# An antibody Fv against ribosomal protein L18e

The target was 50S ribosomal protein L18e from an unclassified Candidatus Micrarchaeota.

Target sequence: MALKIKSDNIVKKGEIISLVKRKLGAGRRLAALLNRPKRKGAGVNLWKIGKNSKQGDVVAVPGKVLSAGELSHSVTVAAFAFSAGAKQKLEKAGCKCIALSQLGEKELKAAKIII

Starting Fv, with heavy (HC) and light (LC) chains each numbered sequentially: VH: DVQLQESGPSLVKPSQTLSLTCSVTGDSVDSGFWSWIRKFPGNRLEYMGYVLGEENTYYNPSLKSRISITRDTSKNQYYLDLNSVTTEDTATYYCANLNRGYWGQGTLVTVSA VL: DIVLTQSPATLSVTPGNSVSLSCRASQSVRDYVHWYQQKSHESPRLLIKYGSNLESGIPSRFRGRGRGTRFRLSINSVETEDFGMYFCQQSYHLLETFGGGTKLEIK

This is the structural model for those sequences.
Amino acid sequence: MALKIKSDNIVKKGEIISLVKRKLGAGRRLAALLNRPKRKGAGVNLWKIGKNSKQGDVVAVPGKVLSAGELSHSVTVAAFAFSAGAKQKLEKAGCKCIALSQLGEKELKAAKIII
Amino acid sequence: DVQLQESGPSLVKPSQTLSLTCSVTGDSVDSGFWSWIRKFPGNRLEYMGYVLGEENTYYNPSLKSRISITRDTSKNQYYLDLNSVTTEDTATYYCANLNRGYWGQGTLVTVSA
Amino acid sequence: DIVLTQSPATLSVTPGNSVSLSCRASQSVRDYVHWYQQKSHESPRLLIKYGSNLESGIPSRFRGRGRGTRFRLSINSVETEDFGMYFCQQSYHLLETFGGGTKLEIK
Repeated sequence: MALKIKSDNIVKKGEIISLVKRKLGAGRRLAALLNRPKRKGAGVNLWKIGKNSKQGDVVAVPGKVLSAGELSHSVTVAAFAFSAGAKQKLEKAGCKCIALSQLGEKELKAAKIII
Repeated sequence: DVQLQESGPSLVKPSQTLSLTCSVTGDSVDSGFWSWIRKFPGNRLEYMGYVLGEENTYYNPSLKSRISITRDTSKNQYYLDLNSVTTEDTATYYCANLNRGYWGQGTLVTVSA
Repeated sequence: DIVLTQSPATLSVTPGNSVSLSCRASQSVRDYVHWYQQKSHESPRLLIKYGSNLESGIPSRFRGRGRGTRFRLSINSVETEDFGMYFCQQSYHLLETFGGGTKLEIK
């Protein structure tokens, strides 16, 4: 475990540690991305998720999901955080919102990482 | 106005396959997470799994090789198949879309010789 | 599995009084807890999403609070239509789980 955790946020530290322990390349990549300085992880709007995913995909966002844009298809979105507007729109589109560290092994291997 | 309605047998013998249908009106099974949930005697609820589209399913690990959840968009229905049932599978079975807050009325299935 | 423990199992109340129902998670589920009401012979009805977000059409006498491992559902000035079962549910993990329920009954 070479990754130095830089966040004072206890929830974020827990997510990073959980992802590193998965012993999967995708888990370690998500942990490194989540551990980036705050200014580099400005967030991902829904339009970008919509553009880069299709029905039934698993999407992993190592940061916060923001509410600009729409989706017209249903995906699993795992993220560190969601704005209230993003949660509302994702659920209206029939999406599932879960915590980033809570993806199962099958889902993590299949996840599309969007930054 | 969205409605979910379970249908299927109320009595199944041990070792058989329990097969249930959820008929959906007011929304399309083409998108969204369409689930099965069961309530055992004593009010314990167990999440069984979901289907999303043609290729995305999730099953409770405790049910893994026994369970299959499928859908038929032309009939706007989705289905539960639970193989090799025992008396411990006696429960009220609900279809649901938990993200949207939709639940069926539930159907009691008794597994008995 | 993430275990949700609801208490009390049964809560007797006179209409007009206020009540609070408890749901405790075996590990942090952040704000990923939802509350349902199920009356006799009816489908479960979603009341609260994400700890505190009141669903459209649900009376404002229902209020949710909590984060992490401790969650509560409050009903101010209980009405006769409120009697029935109440369940909490977590969506933090793909394997979603439910509490054992609290039965709200007339005293």

Every structure and binding outcome here came from prediction, and nothing was measured.

## Loops facing target K87 and E91

Trial 1 combined HC Y58->W, HC R100->N and LC Y50->V, and was predicted to destabilize the complex severely. The variant could not be placed reliably on the target. In the reference, then the starting design, LC Y50 lay against target K87 and E91 and hydrogen-bonded to E91, while the other replaced residues only grazed the surface. Valine lacks both the ring and the hydroxyl, making it a plausible but unisolated cause.

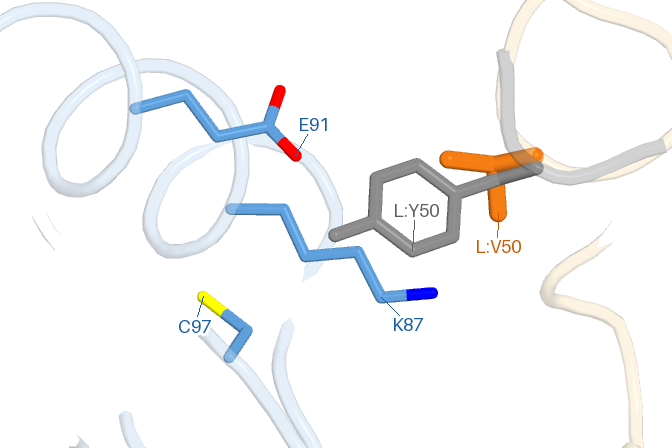
LC Y50->V, overlaid on the reference pose near target K87, E91 and C97, with the old side chain gray, the new one orange and target residues blue. Here and below, any dashes link polar atoms that lie close in one sampled model; the description keeps to bonds found in a majority of the models.

With HC D30->L, LC D31->S and LC S91->A in trial 2, predicted affinity fell sharply. No dependable binding mode emerged. HC D30 had bonded to target Q55 through its backbone, which leucine could also offer, and LC S91 had made little contact. The clearest chemical loss was the charge of LC D31, which had formed a salt bridge with target K87, though its share of the damage remained unknown.

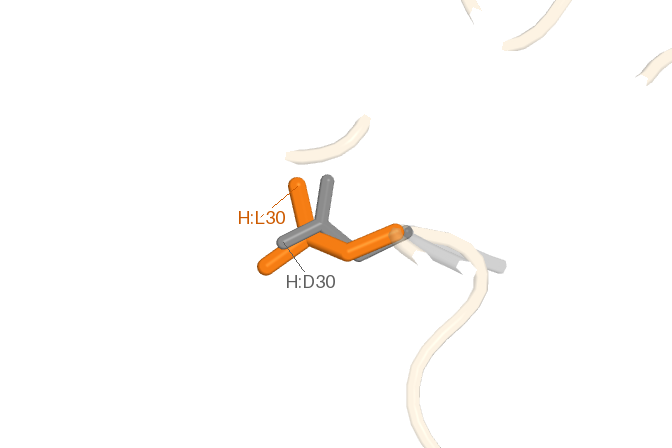
HC D30->L, with no target residue close enough to be drawn.

## CDR-H1 and CDR-H2

In trial 3, HC S31->R was predicted to be harmless but no improvement, so the reference stayed. Serine had brushed target Q55 and S74, whereas the longer arginine reached the backbone of target S72 with a hydrogen bond. Meanwhile HC F33 lost contact with target G94, which may have offset the gain.

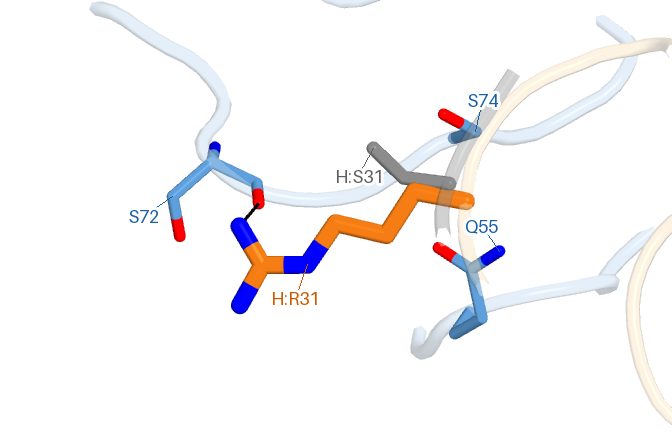
HC S31->R beside target Q55, S72 and S74.

Trial 4, HC F33->H, was predicted to bind far more weakly. Phenylalanine had rested against target V75, T76, G94, C95 and K96. With the smaller, more polar histidine in this background, the model found no convincing pose, leaving no new contacts to explain the loss.

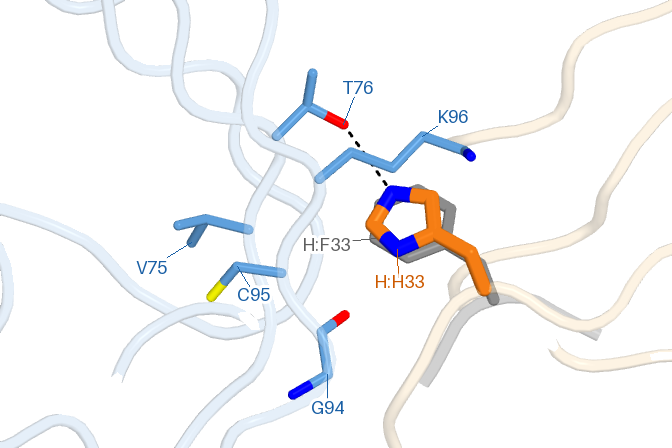
HC F33->H among target V75, T76, G94, C95 and K96.

HC F33->D, HC L52->T and LC L94->V, tested together in trial 5, were predicted to be very harmful. The binding mode was again uncertain. Aspartate put a charge where a ring had been, while the other substitutions shortened the leucines that had touched target G56 and S74 (HC L52) and target I98 and E107 (LC L94). Any of these could have loosened the fit.

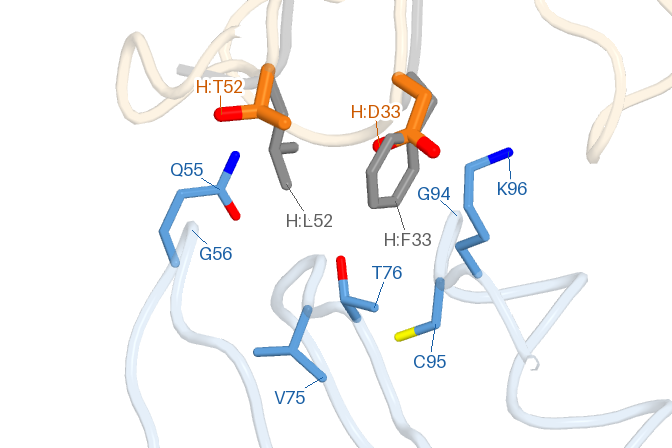
HC F33->D and HC L52->T, overlaid on the reference pose near target G56, S74's neighbor V75, T76 and K96.

Predicted affinity fell in trial 6, with HC Y50->F. The ring still lay against target K96, and HC N99 even gained a hydrogen bond to that lysine. The result implied that the tyrosine hydroxyl mattered, but the contacts did not show why.

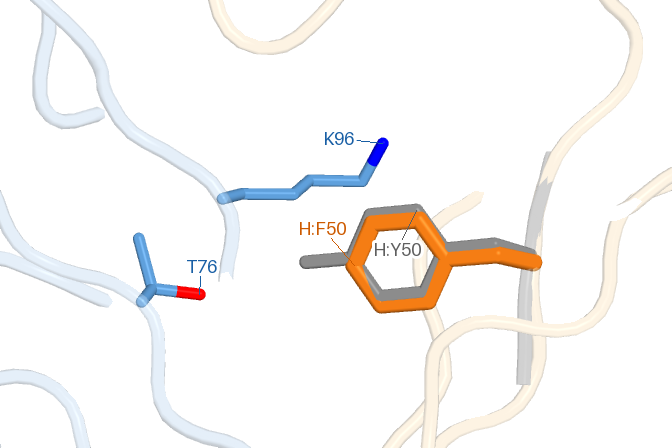
HC Y50->F next to target T76 and K96.

## CDR-L3 and CDR-L2

Trial 7 introduced HC S31->M, LC S91->I and LC Y92->F, and was predicted to bind more weakly. Methionine picked up contact with target H73, isoleucine stayed as marginal as serine near target C97 and I98, and phenylalanine kept the ring against target A99 and Q102. The contacts offered no clear reason for the decline.

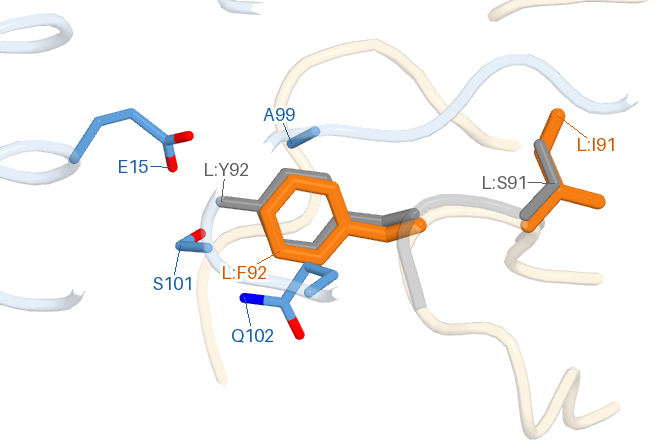
LC Y92->F and LC S91->I near target E15, A99, S101 and Q102.

LC Y50->L, alone in trial 8, was predicted to destabilize the complex greatly. The variant had no trustworthy pose. Leucine is hydrophobic, but it offers neither a flat face for target K87 and E91 nor a hydrogen-bond donor for the glutamate. This supported the suspicion that losing the same tyrosine had contributed in trial 1.

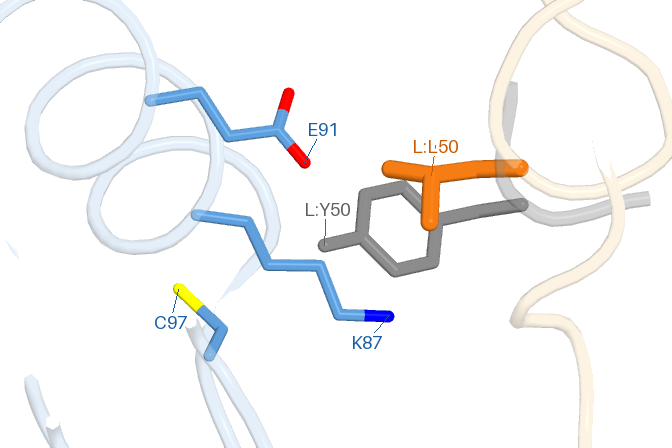
LC Y50->L beside target K87, E91 and C97.

Trial 9, LC H93->G, was predicted to stabilize the complex greatly and became the reference. Histidine had leaned on target Q102, whereas glycine only skimmed target I98 and Q102. Its neighbor LC Y92, however, gained a backbone-to-backbone hydrogen bond with target A99. Removing the side chain probably gave the loop the room or flexibility to meet that strand, a benefit worth more than the lost contact.

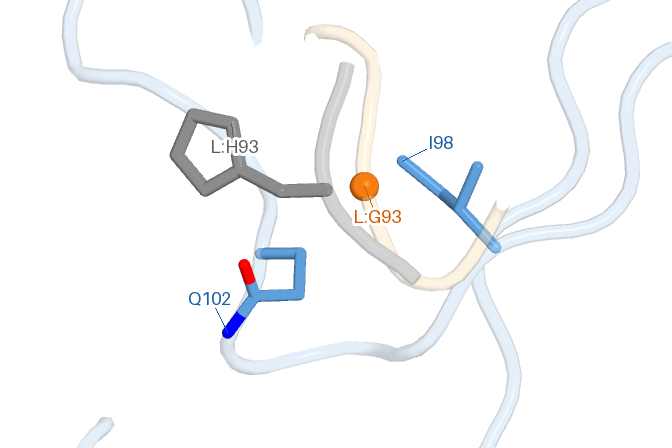
LC H93->G near target I98 and Q102.

## CDR-H3 and the light-chain loops

Trial 10 joined HC R100->K, LC R30->G and LC G93->R, and predicted affinity fell steeply. No pose could be assigned with confidence. In the reference, HC R100 hydrogen-bonded to the backbone of target A93, and LC R30 touched target V11 and bonded to the backbone of target F80. Glycine at LC 30 could supply neither side-chain contact, and arginine returned bulk to LC 93.

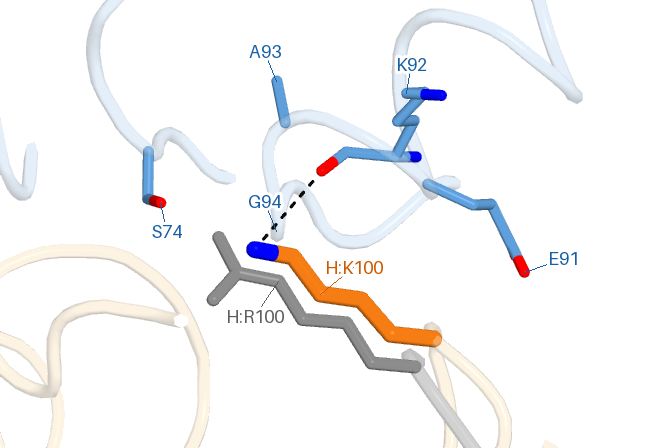
HC R100->K near target S74, E91, K92, A93 and G94.

The set of LC R30->G, LC S52->E and LC G93->K in trial 11 was predicted to be very harmful. Its placement was also unresolved. LC S52 had made no lasting contact with the target. Both this trial and the previous one removed LC R30 and put a long, positive side chain at LC 93, so those effects could not be separated.

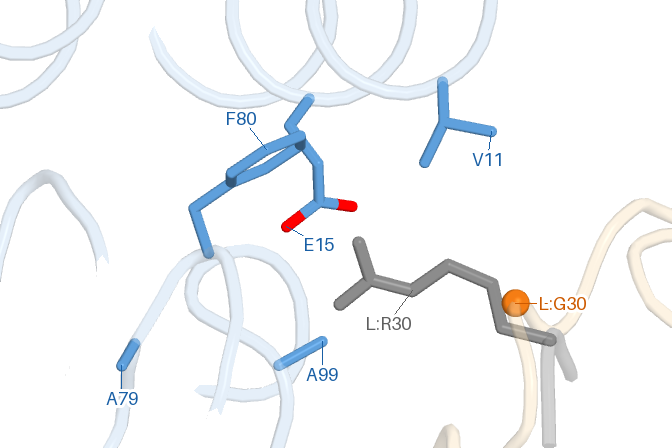
LC R30->G near target V11, E15, A79, F80 and A99.

For HC R100->K alone, in trial 12, predicted affinity was essentially unchanged, and the substitution was not kept. Lysine gave up the hydrogen bond to target A93 and only brushed target E91, K92 and G94. That bond therefore seemed dispensable, which pointed to the LC substitutions as the likelier problem in trial 10.

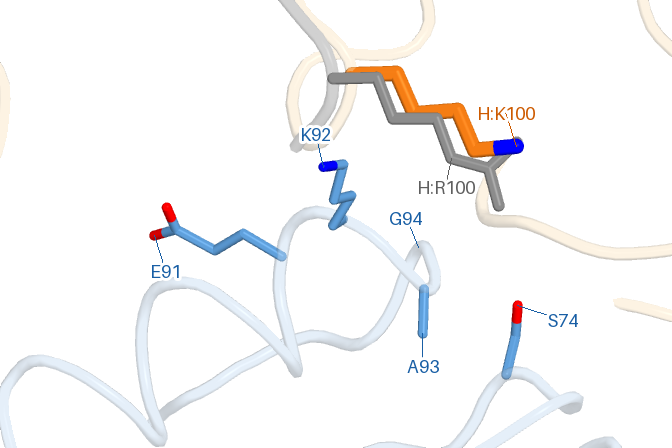
HC R100->K beside target S74, E91, K92, A93 and G94.

## The periphery and the surface around target K96

Trial 13 combined HC S31->R, HC G53->S and LC E96->D; it was predicted to bind more tightly, and all three were carried forward. HC R31 again reached the backbone of target S72, while HC 53 lost its faint contact with target Q55. LC D96 kept the salt bridge to target K96, and LC L94 now touched that lysine too. The shorter acid may have drawn the loop closer, but no substitution could be credited individually.

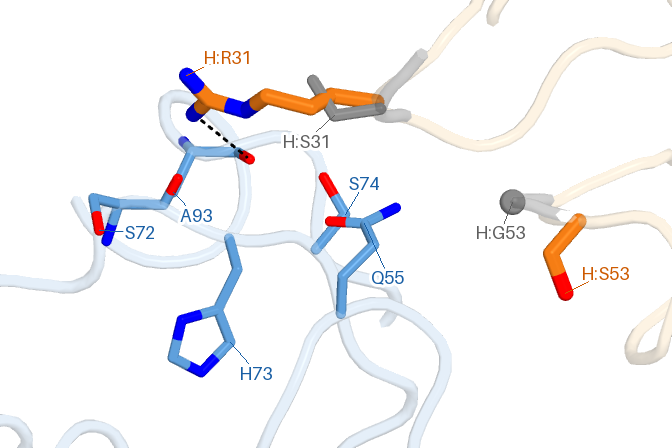
HC S31->R and HC G53->S near target Q55, S72, H73 and S74.

LC E55->M, in trial 14, was predicted to be harmless, with no gain to carry forward. Neither side chain made sustained contact with the target, which probably explained why removing the charge mattered so little.

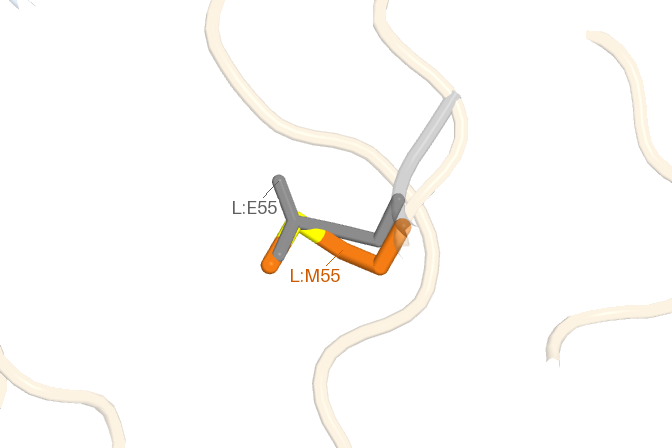
LC E55->M, with no target residue within drawing range.

Predicted affinity also held steady with LC V33->L in trial 15, and the reference was retained. Although this position lies in CDR-L1, neither valine nor the slightly larger leucine engaged the target.

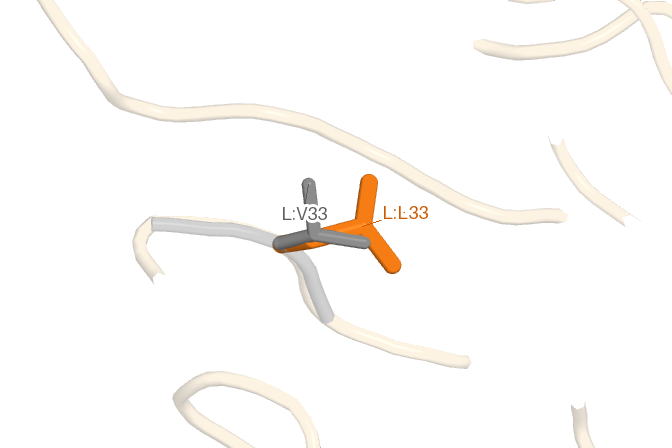
LC V33->L, with no target residue near enough to show.

In trial 16, LC D96->L was predicted to destabilize the complex strongly. The salt bridge with target K96 gave way to a glancing contact, and LC L94 lost its hold on the same lysine. Leucine is close to aspartate in size and shape, so the missing negative charge was the likely cause.

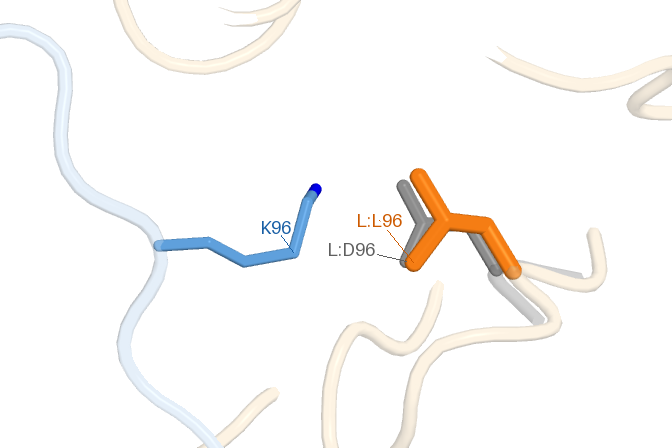
LC D96->L facing target K96.

With LC D31->Q, LC Y92->G and LC L94->D, trial 17 was predicted to bind much more weakly. The model could not settle on a pose. Glutamine lacked the charge that had paired with target K87. Glycine removed the side chain that had hydrogen-bonded to target E15 and lain against target A99 and Q102. Aspartate replaced a leucine touching target K96, I98 and E107, possibly repelling the glutamate. Each was a credible contributor.

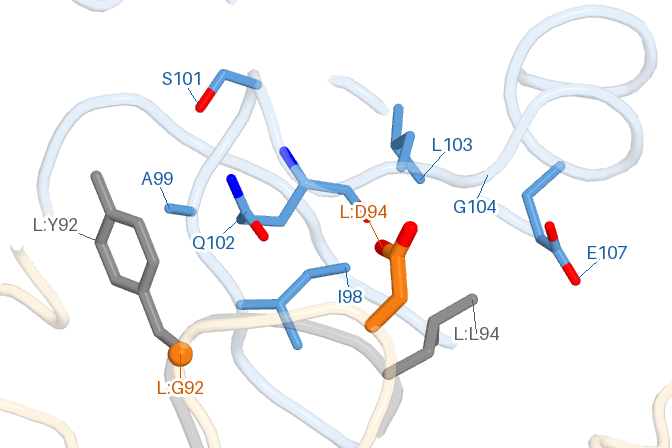
LC L94->D and LC Y92->G, overlaid on the reference pose near target I98, A99, Q102 and E107.

Trial 18 revisited HC F33->H, which was now predicted to be helpful and became the reference. Histidine kept the contacts with target C95 and K96 and, unlike phenylalanine, hydrogen-bonded to target T76 and the backbone of target G94. HC L52 took over the contact with target V75, and HC N56 gained a bond to target T76. The same substitution had been predicted to be very harmful in trial 4. The substitutions adopted since then may have steadied the pose enough for histidine's polar ring to find partners.

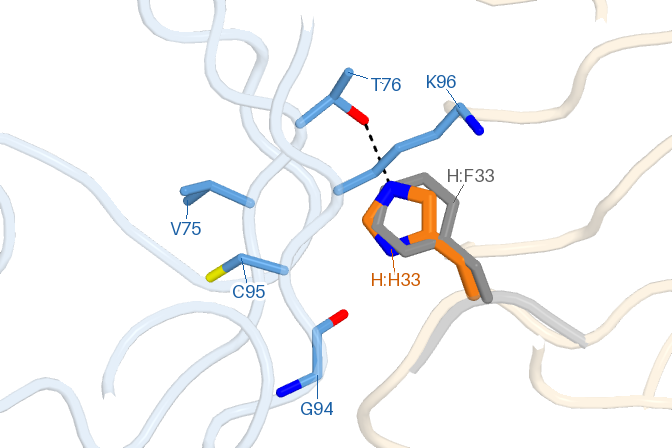
HC F33->H amid target V75, T76, G94, C95 and K96.

## The whole interface

The best design came from trial 18 and carried HC S31->R, HC F33->H, HC G53->S, LC H93->G and LC E96->D. It was predicted to bind far more tightly than the start, with a confidently modelled interface.

Final sequence: VH: DVQLQESGPSLVKPSQTLSLTCSVTGDSVDRGHWSWIRKFPGNRLEYMGYVLSEENTYYNPSLKSRISITRDTSKNQYYLDLNSVTTEDTATYYCANLNRGYWGQGTLVTVSA VL: DIVLTQSPATLSVTPGNSVSLSCRASQSVRDYVHWYQQKSHESPRLLIKYGSNLESGIPSRFRGRGRGTRFRLSINSVETEDFGMYFCQQSYGLLDTFGGGTKLEIK

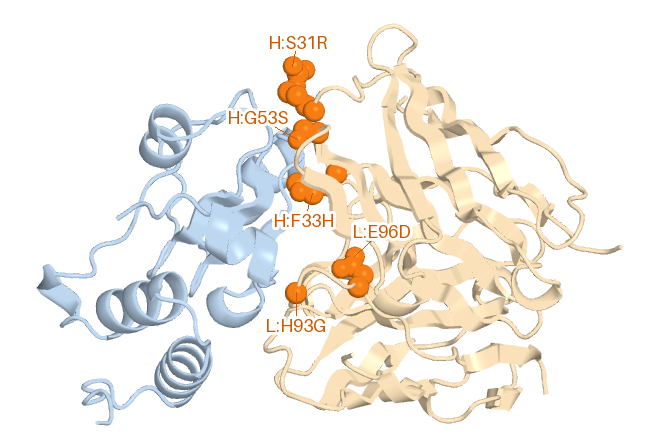
The final complex, with the target pale blue, the binder pale orange and side chains that differ from the start as orange spheres.

Around target K96, the predictions favored an acid at LC 96 (aspartate in the best design), tyrosine at HC 50 and a ring at HC 33. Histidine outperformed phenylalanine there only in the later background. At target K87 and E91 they favored tyrosine at LC 50, which offers both an aromatic face and a hydroxyl. Near target A99 they favored glycine at LC 93, apparently letting the LC Y92 backbone meet the strand.

LC R30, D31, Y92 and L94 supplied further charged, aromatic and hydrophobic contacts and looked worth keeping, though they were only ever changed in combination. HC 31, HC 100, LC 33 and LC 55 tolerated the single substitutions tried. The predictions argued against losing the charge at LC 96, an aliphatic residue at LC 50, phenylalanine at HC 50 and, less conclusively, bulky side chains at LC 93.